# A nanobody against a bacterial nucleotidyltransferase domain

The surface this nanobody covers is built around an arginine-rich helix with an exposed tryptophan, flanked by acidic residues and a leucine-bearing stretch. It belongs to a bacterial nucleotidyltransferase domain-containing protein. All structures and binding effects described here were computed, not measured.

Target sequence: MVDATVMSAIRAYLDQVREAGIHVSRAVLFGSHARGQGGPDSDIDLVVIAPEFDPRPDRELVRRLWRVRATSDSRIEPIAAGVRQWEREDGSALLELARREGVEVG

Starting nanobody: QVQLVESGGGLVQVGGSLRLSCVVSGSDFDDYGVGWYRQAPGKRREMVADIFWDGDTNYAGSVKGRFTISRDNAKKTSYLQMNNVKPEDTGVYYCRLPSHLSYWGQGTQVTVSS

Backbone model:
């Protein structure tokens, strides 16, 4: 379903996020790649779930999450979500899309 | 909901200059950063520059020294000043917020000609 090179890029990105000090508990791929419709130019839409993002992400951690993509794969569009935020099914449209259509990847 | 509108693109001669704008509505522009991307025909979309709330910037190596990213919090706008442009700078330019709740906009086309 999900292309192997996309999975490899996600794993490498998450490894670097963990090295940057974020305790990623789960990650969810959504968007075109999760639907099997992604091409080589498609964004890799990725929810990164970590306790450090509860109750809301610290902006320094958001910057860190963003900057890691520059040294891994710039197609990755990360979205920070807290563990409790993810479990509570808040009203964010993008998180709802990810819950509905996403593929757990890491 | 967040909307981003890119503008300022057009035709520019090699060695010339152009300033792109990204106007953001419906968000806490001041709290996060802005990233600029570009996509040339047949190529993958790539990061060009970003700027965060404290003025910290990062640039792709291919544009370092030639492009300058800035922000105007009163206007909720980020600017990308492109100087000494080269043919490889041709493409559609987009902006995005790291907090992300936005989709890619239409972008603004930059075409570098000799």
């Amino acid at each position: 379903m999900v292309d192997a090179t996309v999975m490899s890029a996600i794993r490498a990105y998450l490894d670097q996020v963990r090295e940057a000090g974020i305790h990623v508990s789960r990650a969810v791929l959504f968007g075109s790649h999760a639907r099997g419709q992604g091409g080589p130019d498609s964004d890799i839409d990725l929810v990164v779930i970590a306790p450090e993002f509860d109750p809301r992400p610290d902006r320094e951690l958001v910057r860190r999450l963003w900057r890691v993509r520059a040294t891994s794969d710039s197609r990755i569009e990360p979205i920070a979500a807290g563990v409790r935020q993810w479990e509570r099914e808040d009203g964010s449209a993008l998180l709802e899309l990810a819950r509905r259509e996403g593929v757990e990847v890491g | 909901q967040v909307q981003l509108v890119e503008s300022g693109g057009g035709l520019v001669q090699v060695g010339g200059s152009l300033r792109l704008s990204c106007v953001v509505s419906g968000s806490d522009f001041d709290d996060y950063g802005v990233g600029w991307y570009r996509q040339a025909p047949g190529k993958r979309r790539e990061m060009v520059a970003d700027i965060f709330w404290d003025g910290d910037t990062n640039y792709a190596g291919s544009v370092k020294g030639r492009f300058t990213i800035s922000r105007d919090n009163a206007k909720k706008t980020s600017y990308l000043q492109m100087n000494n442009v080269k043919p490889e700078d041709t493409g559609v330019y987009y902006c995005r917020l790291p907090s992300h709740l936005s989709y890619w906009g239409q972008g603004t086309q930059v075409t570098v000609s000799s």

Numbering runs sequentially along each chain, without an antibody scheme. Initially, the binder's CDR2 aromatics F52 and W53 lay along the target helix between R59 and R67, while binder D54 and D56 formed salt bridges to its arginines. Binder Y37 and P98 packed against target W66. Each variant was compared with the reference, the best design up to then.

## F52W and P98L

This pair left computed binding essentially unchanged, so the starting design remained the reference. In CDR2, W52 covered target R63, W66 and R67 as phenylalanine had, and in CDR3, L98 took over proline's packing on W66. Both sites apparently had room for larger side chains.

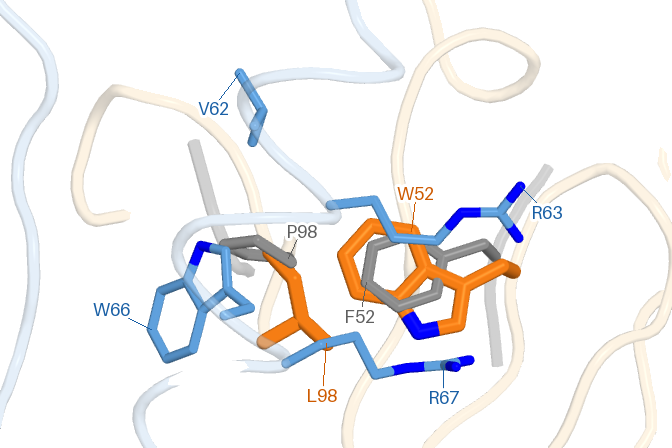
F52W and P98L near target V62, R63, W66 and R67, with old side chains gray, new ones orange and target residues blue. These views use one predicted model apiece and draw its polar contacts as dashes; the discussion ignores those that don't recur across predictions.

## F52Y and W53Y

The predicted effect of two CDR2 tyrosines was negative. They kept the same helix partners, but binder Y37 and D50 lost contacts with target W66. An added hydroxyl at 52 or a smaller ring at 53 may have fitted less well.

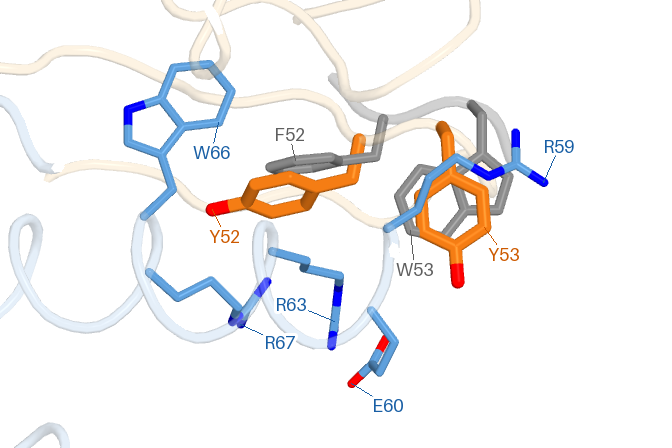
W53Y and F52Y beside target R59, E60, R63, W66 and R67.

## D30G and P98K

Computed binding went down with these mutations. Glycine gave up CDR1's faint contact with target R59. K98 packed on target W66 and hydrogen-bonded to it through the backbone, but its positive charge lay near target R69, possibly a cost. The pose shifted, and binder Y37 and D50 lost their hold on W66.

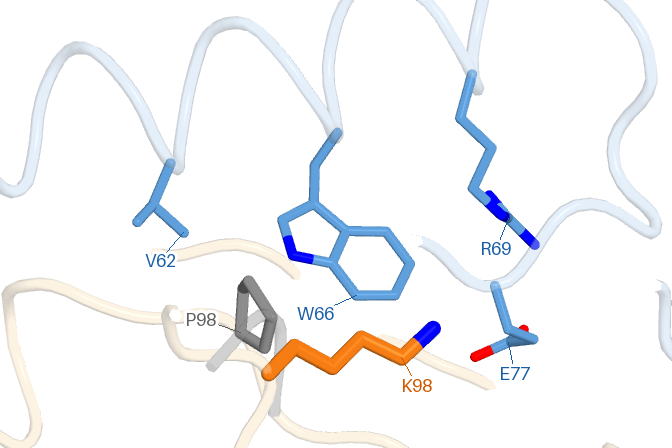
P98K with target V62, W66, R69 and E77.

## W53E and D56M

These CDR2 mutations were predicted to impair binding severely, and no reliable complex emerged. W53 had packed against target R59, E60 and R63, and D56 had paired with R63 and R67. Glutamate lacks the broad ring and might repel E60, while methionine cannot form salt bridges.

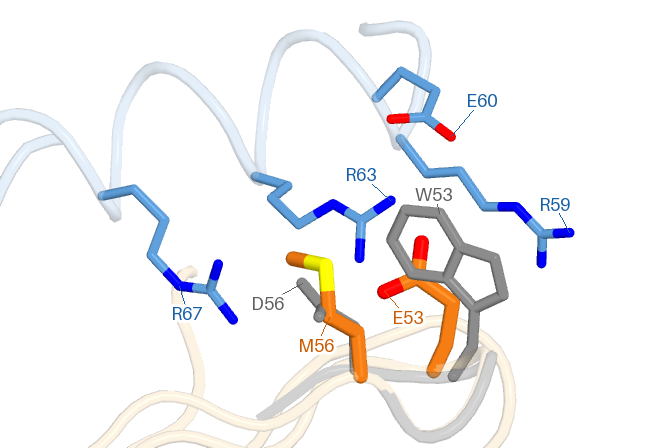
W53E and D56M laid onto the reference pose, near target R59, E60, R63 and R67.

## Y32A and F52I

Here computed binding fell sharply, leaving the binder's placement uncertain. Y32 in CDR1 had rested on target R59 and V62, and F52 farther along the helix. Removing both rings probably sacrificed too much packing surface.

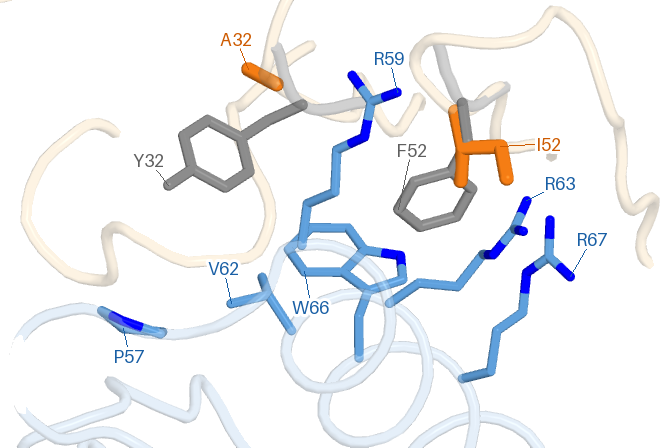
F52I and Y32A superimposed on the reference pose, with target P57, R59, V62, R63, W66 and R67.

## D54Q and L97F

The predicted effect was strongly negative, with no dependable pose. Glutamine removed a charge near target E60, but that same charge had formed a salt bridge to R63. In CDR3, L97 had only grazed target W66, and a bulkier ring may have disturbed the loop.

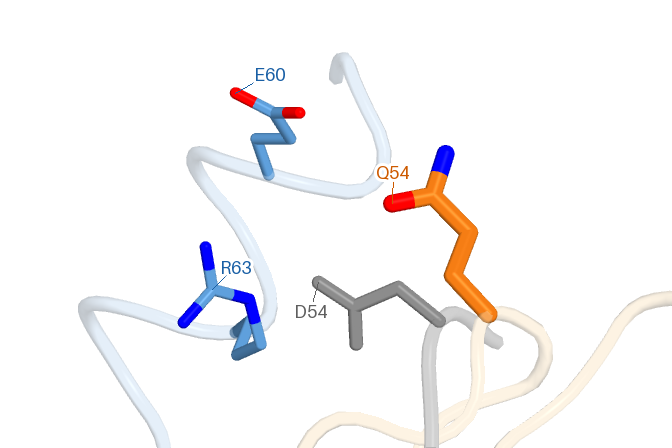
D54Q near target E60 and R63.

## W53E and D56Q

This variant was expected to hurt binding badly and could not be placed with confidence. Polar glutamine at 56 fared no better than methionine. Both variants lacked the W53 ring and the D56 salt bridges, so the two losses could not be separated.

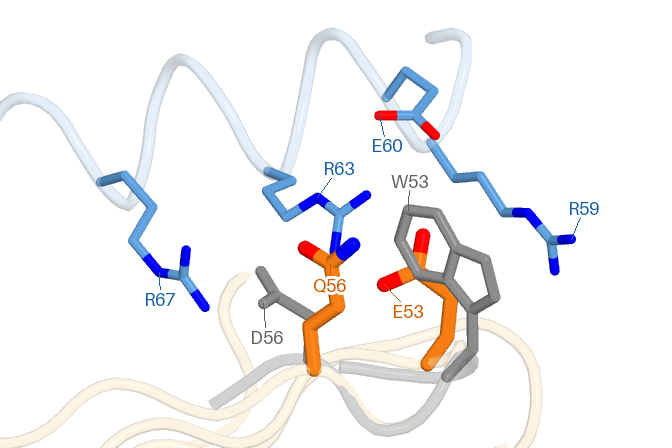
W53E and D56Q overlaid on the reference pose, beside target R59, E60, R63 and R67.

## F52I and P98M

Computed binding dropped for this combination. Where phenylalanine had spanned target R63, W66 and R67, isoleucine merely brushed R67. M98 packed on W66 and added a backbone hydrogen bond, but the pose moved and binder Y37 and D50 lost contacts. A branched side chain seemed a poor substitute for the flat ring.

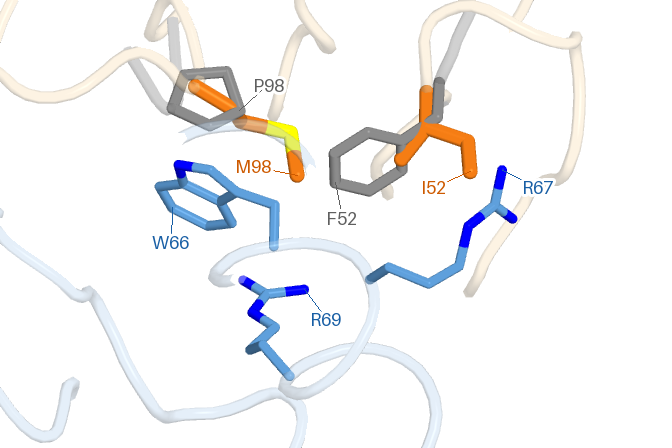
F52I and P98M near target W66, R67 and R69, with the old binder laid onto the new pose.

## F52D and Y103L

These mutations had a large negative predicted effect and gave no trustworthy pose. Aspartate might seem suited to target R63 and R67, but it cannot cover them and W66 as a ring does. Y103 in CDR3 had made no stable target contact, so any cost there was probably indirect.

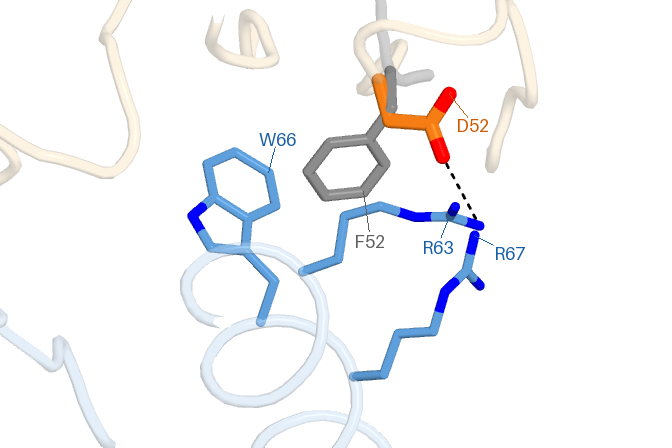
F52D beside target R63, W66 and R67.

## F52W and S99N

Computed binding went up, and this variant became the reference. W52 packed on target R63 and W66, though no longer on R67. In CDR3, S99 had lacked a lasting contact, whereas the longer N99 packed on target V62 and hydrogen-bonded to the backbone of A80. F52W had been neutral alongside P98L, which hints that asparagine mattered, although it was never tested alone.

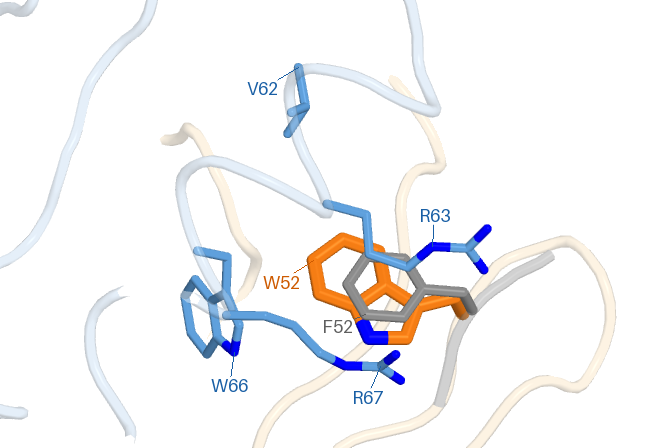
F52W with target V62, R63, W66 and R67.

## G35P and R96M

This pair was predicted to impair binding. Binder R96 had formed salt bridges with target D43 and E77, which methionine exchanged for packing on W66. Proline removed G35's slight touch on W66 and may have strained the backbone at the end of CDR1. The hydrogen bond from binder N99 to target A80 also disappeared.

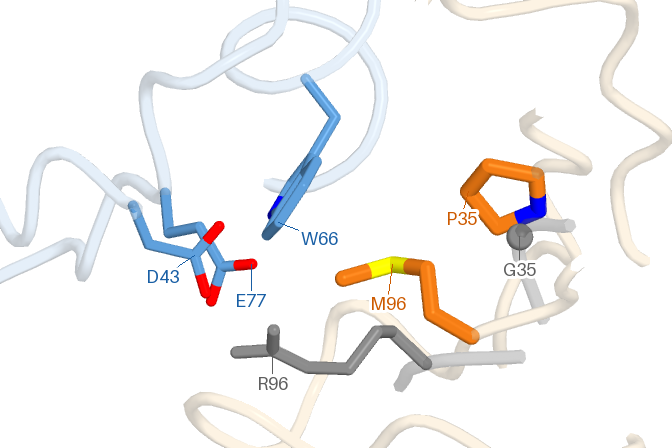
R96M and G35P near target D43, W66 and E77.

## D31E and P98K

The predicted effect was positive, and both mutations were carried forward. In CDR1, D31 had hardly reached target R59, but the longer glutamate formed a salt bridge. K98 kept the packing on W66. As the pose shifted, binder Y32 left the helix, while N99 and L101 gained packing on target A80 and S92. Unlike in the D30G variant, K98 showed no close approach to R69, suggesting that its effect depended on context.

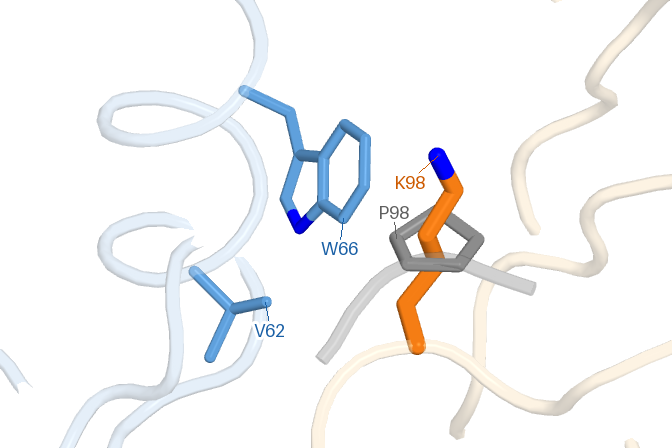
P98K beside target V62 and W66.

## D30S and N99H

Computed binding went down steeply, and the complex could not be modelled reliably. N99 had nestled against target V62, I79 and A80, and a histidine ring may not reproduce that fit or its hydrogen bond. Serine also removed a negative charge near target R59.

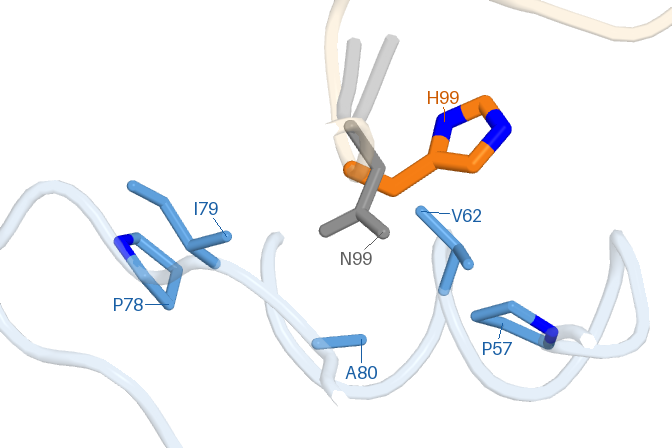
N99H among target P57, V62, P78, I79 and A80.

## W52Q and K98A

These smaller side chains were expected to hurt binding greatly. Q52 touched target R63 and R67 but lost W66, which A98 still contacted. Binder Y37 switched its hydrogen bond from target E77 to R69. Thinner coverage of W66 plausibly outweighed a regained salt bridge between binder D50 and target R67.

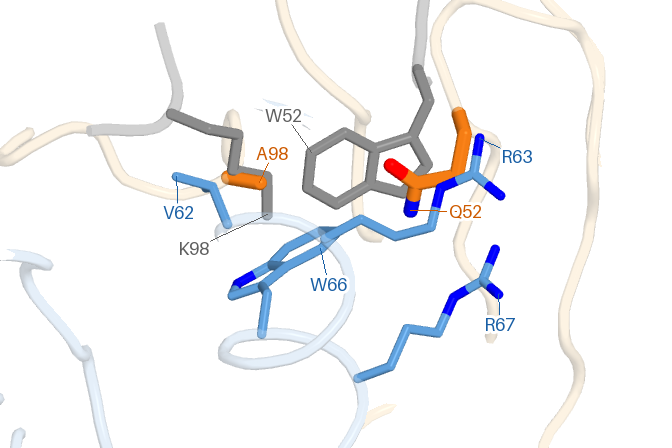
W52Q and K98A with target V62, R63, W66 and R67.

## W53E and K98F

The predicted effect was strongly negative, without a credible pose. Phenylalanine may have crowded target W66, where lysine had packed. However, W53E had now fared badly with different partners, making it the likelier cause.

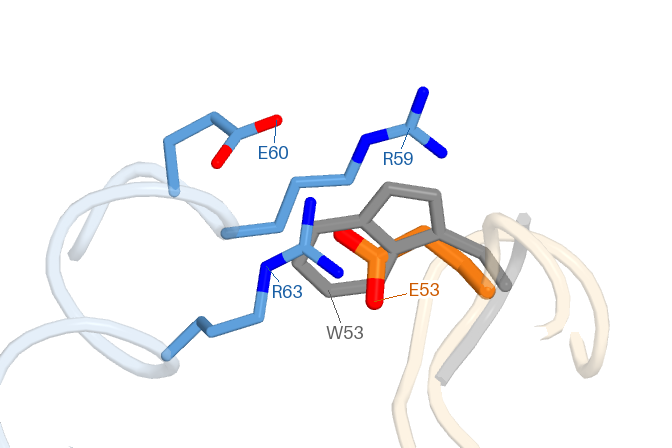
W53E placed on the reference pose, near target R59, E60 and R63.

## W53Y and N99R

These mutations were predicted to impair binding heavily and left the pose unresolved. W53Y had earlier accompanied a milder loss. Arginine may have added to it by forcing a long, charged side chain into the site at target V62, I79 and A80, beside an already basic helix.

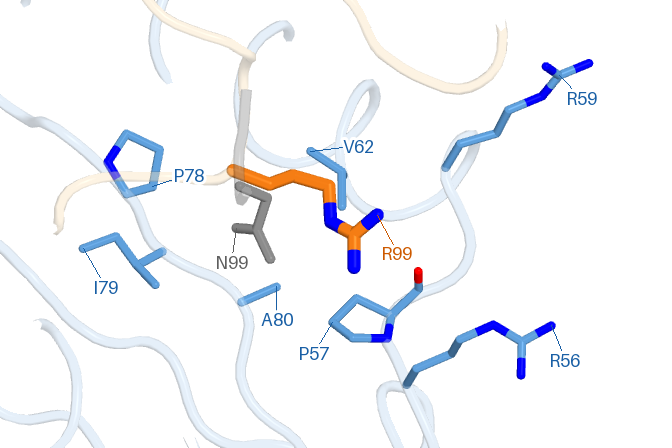
N99R overlaid on the reference pose, with target R56, P57, R59, V62, P78, I79 and A80.

## H100Y and S102G

This CDR3 pair was predicted to improve binding and became the reference. Neither original residue had engaged the target consistently. Y100 only skimmed target L94, and G102 skimmed A93 and L94. Between them, however, binder L101 gained backbone-to-backbone hydrogen bonds with both A93 and L94. The mutations probably helped by reshaping the loop, perhaps through glycine's flexibility.

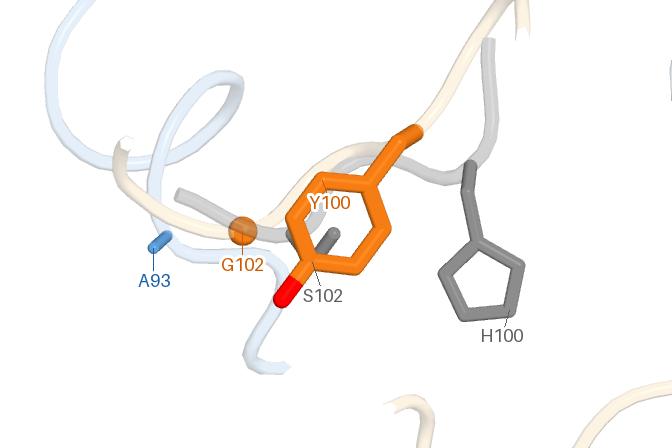
S102G and H100Y near target A93.

## W53F and R96Y

Computed binding went far down, so the reference stayed. F53 retained tryptophan's partners with a smaller ring. R96, by now only brushing target L94, gave way to a tyrosine packed on W66. Binder M47 lost that same tryptophan, K98 approached target R69, and L101 lost its hydrogen bond to A93. The new ring at 96 may have displaced its neighbours.

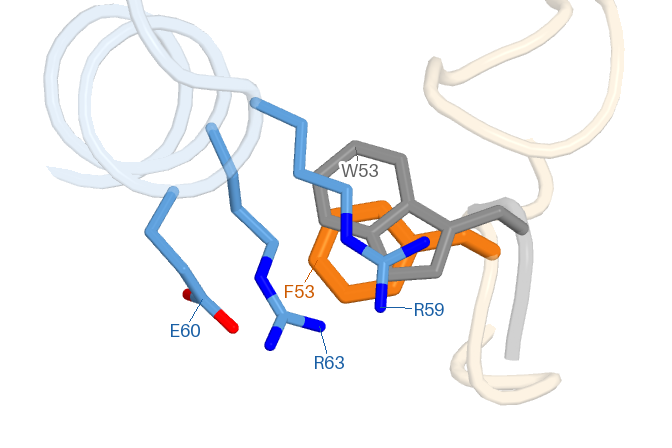
W53F beside target R59, E60 and R63.

## The resulting design

The best design carried D31E, F52W, P98K, S99N, H100Y and S102G. Its predicted binding was far better than the starting nanobody's, with a confidently modelled interface.

Final sequence: QVQLVESGGGLVQVGGSLRLSCVVSGSDFDEYGVGWYRQAPGKRREMVADIWWDGDTNYAGSVKGRFTISRDNAKKTSYLQMNNVKPEDTGVYYCRLKNYLGYWGQGTQVTVSS

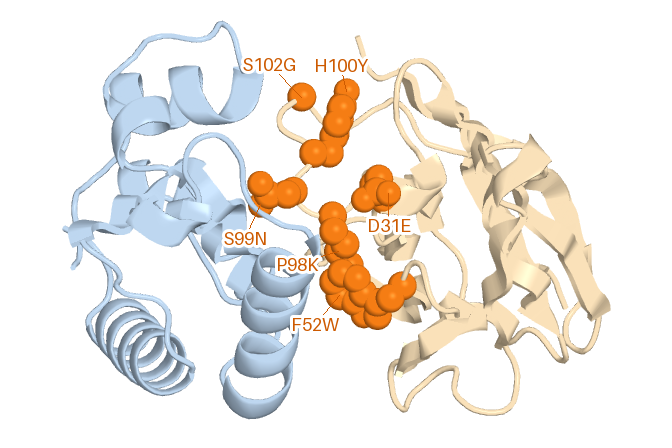
The whole final complex, with the target pale blue, the binder pale orange and the changed side chains as orange spheres.

## What this target wants

The predictions favor large aromatics along the target helix, with tryptophan at binder 52 against R63 and W66, and at 53 against R59, E60 and R63. Around them, they favor acidic side chains: E31 for target R59, D54 for R63, and D56 for R63 and R67.

In CDR3, they favor a side chain at 98 that packs on target W66, a compact amide at 99 that reaches the A80 backbone, and a loop that lets L101 pair with the backbone of A93 and L94.

They argue against non-aromatic residues at 52, replacing W53 or R96, neutralizing D54 or D56, bulky residues at 99, and positive charge close to target R69. Because mutations came in pairs, these preferences remain inferences, best supported at the repeatedly varied positions 52 and 53.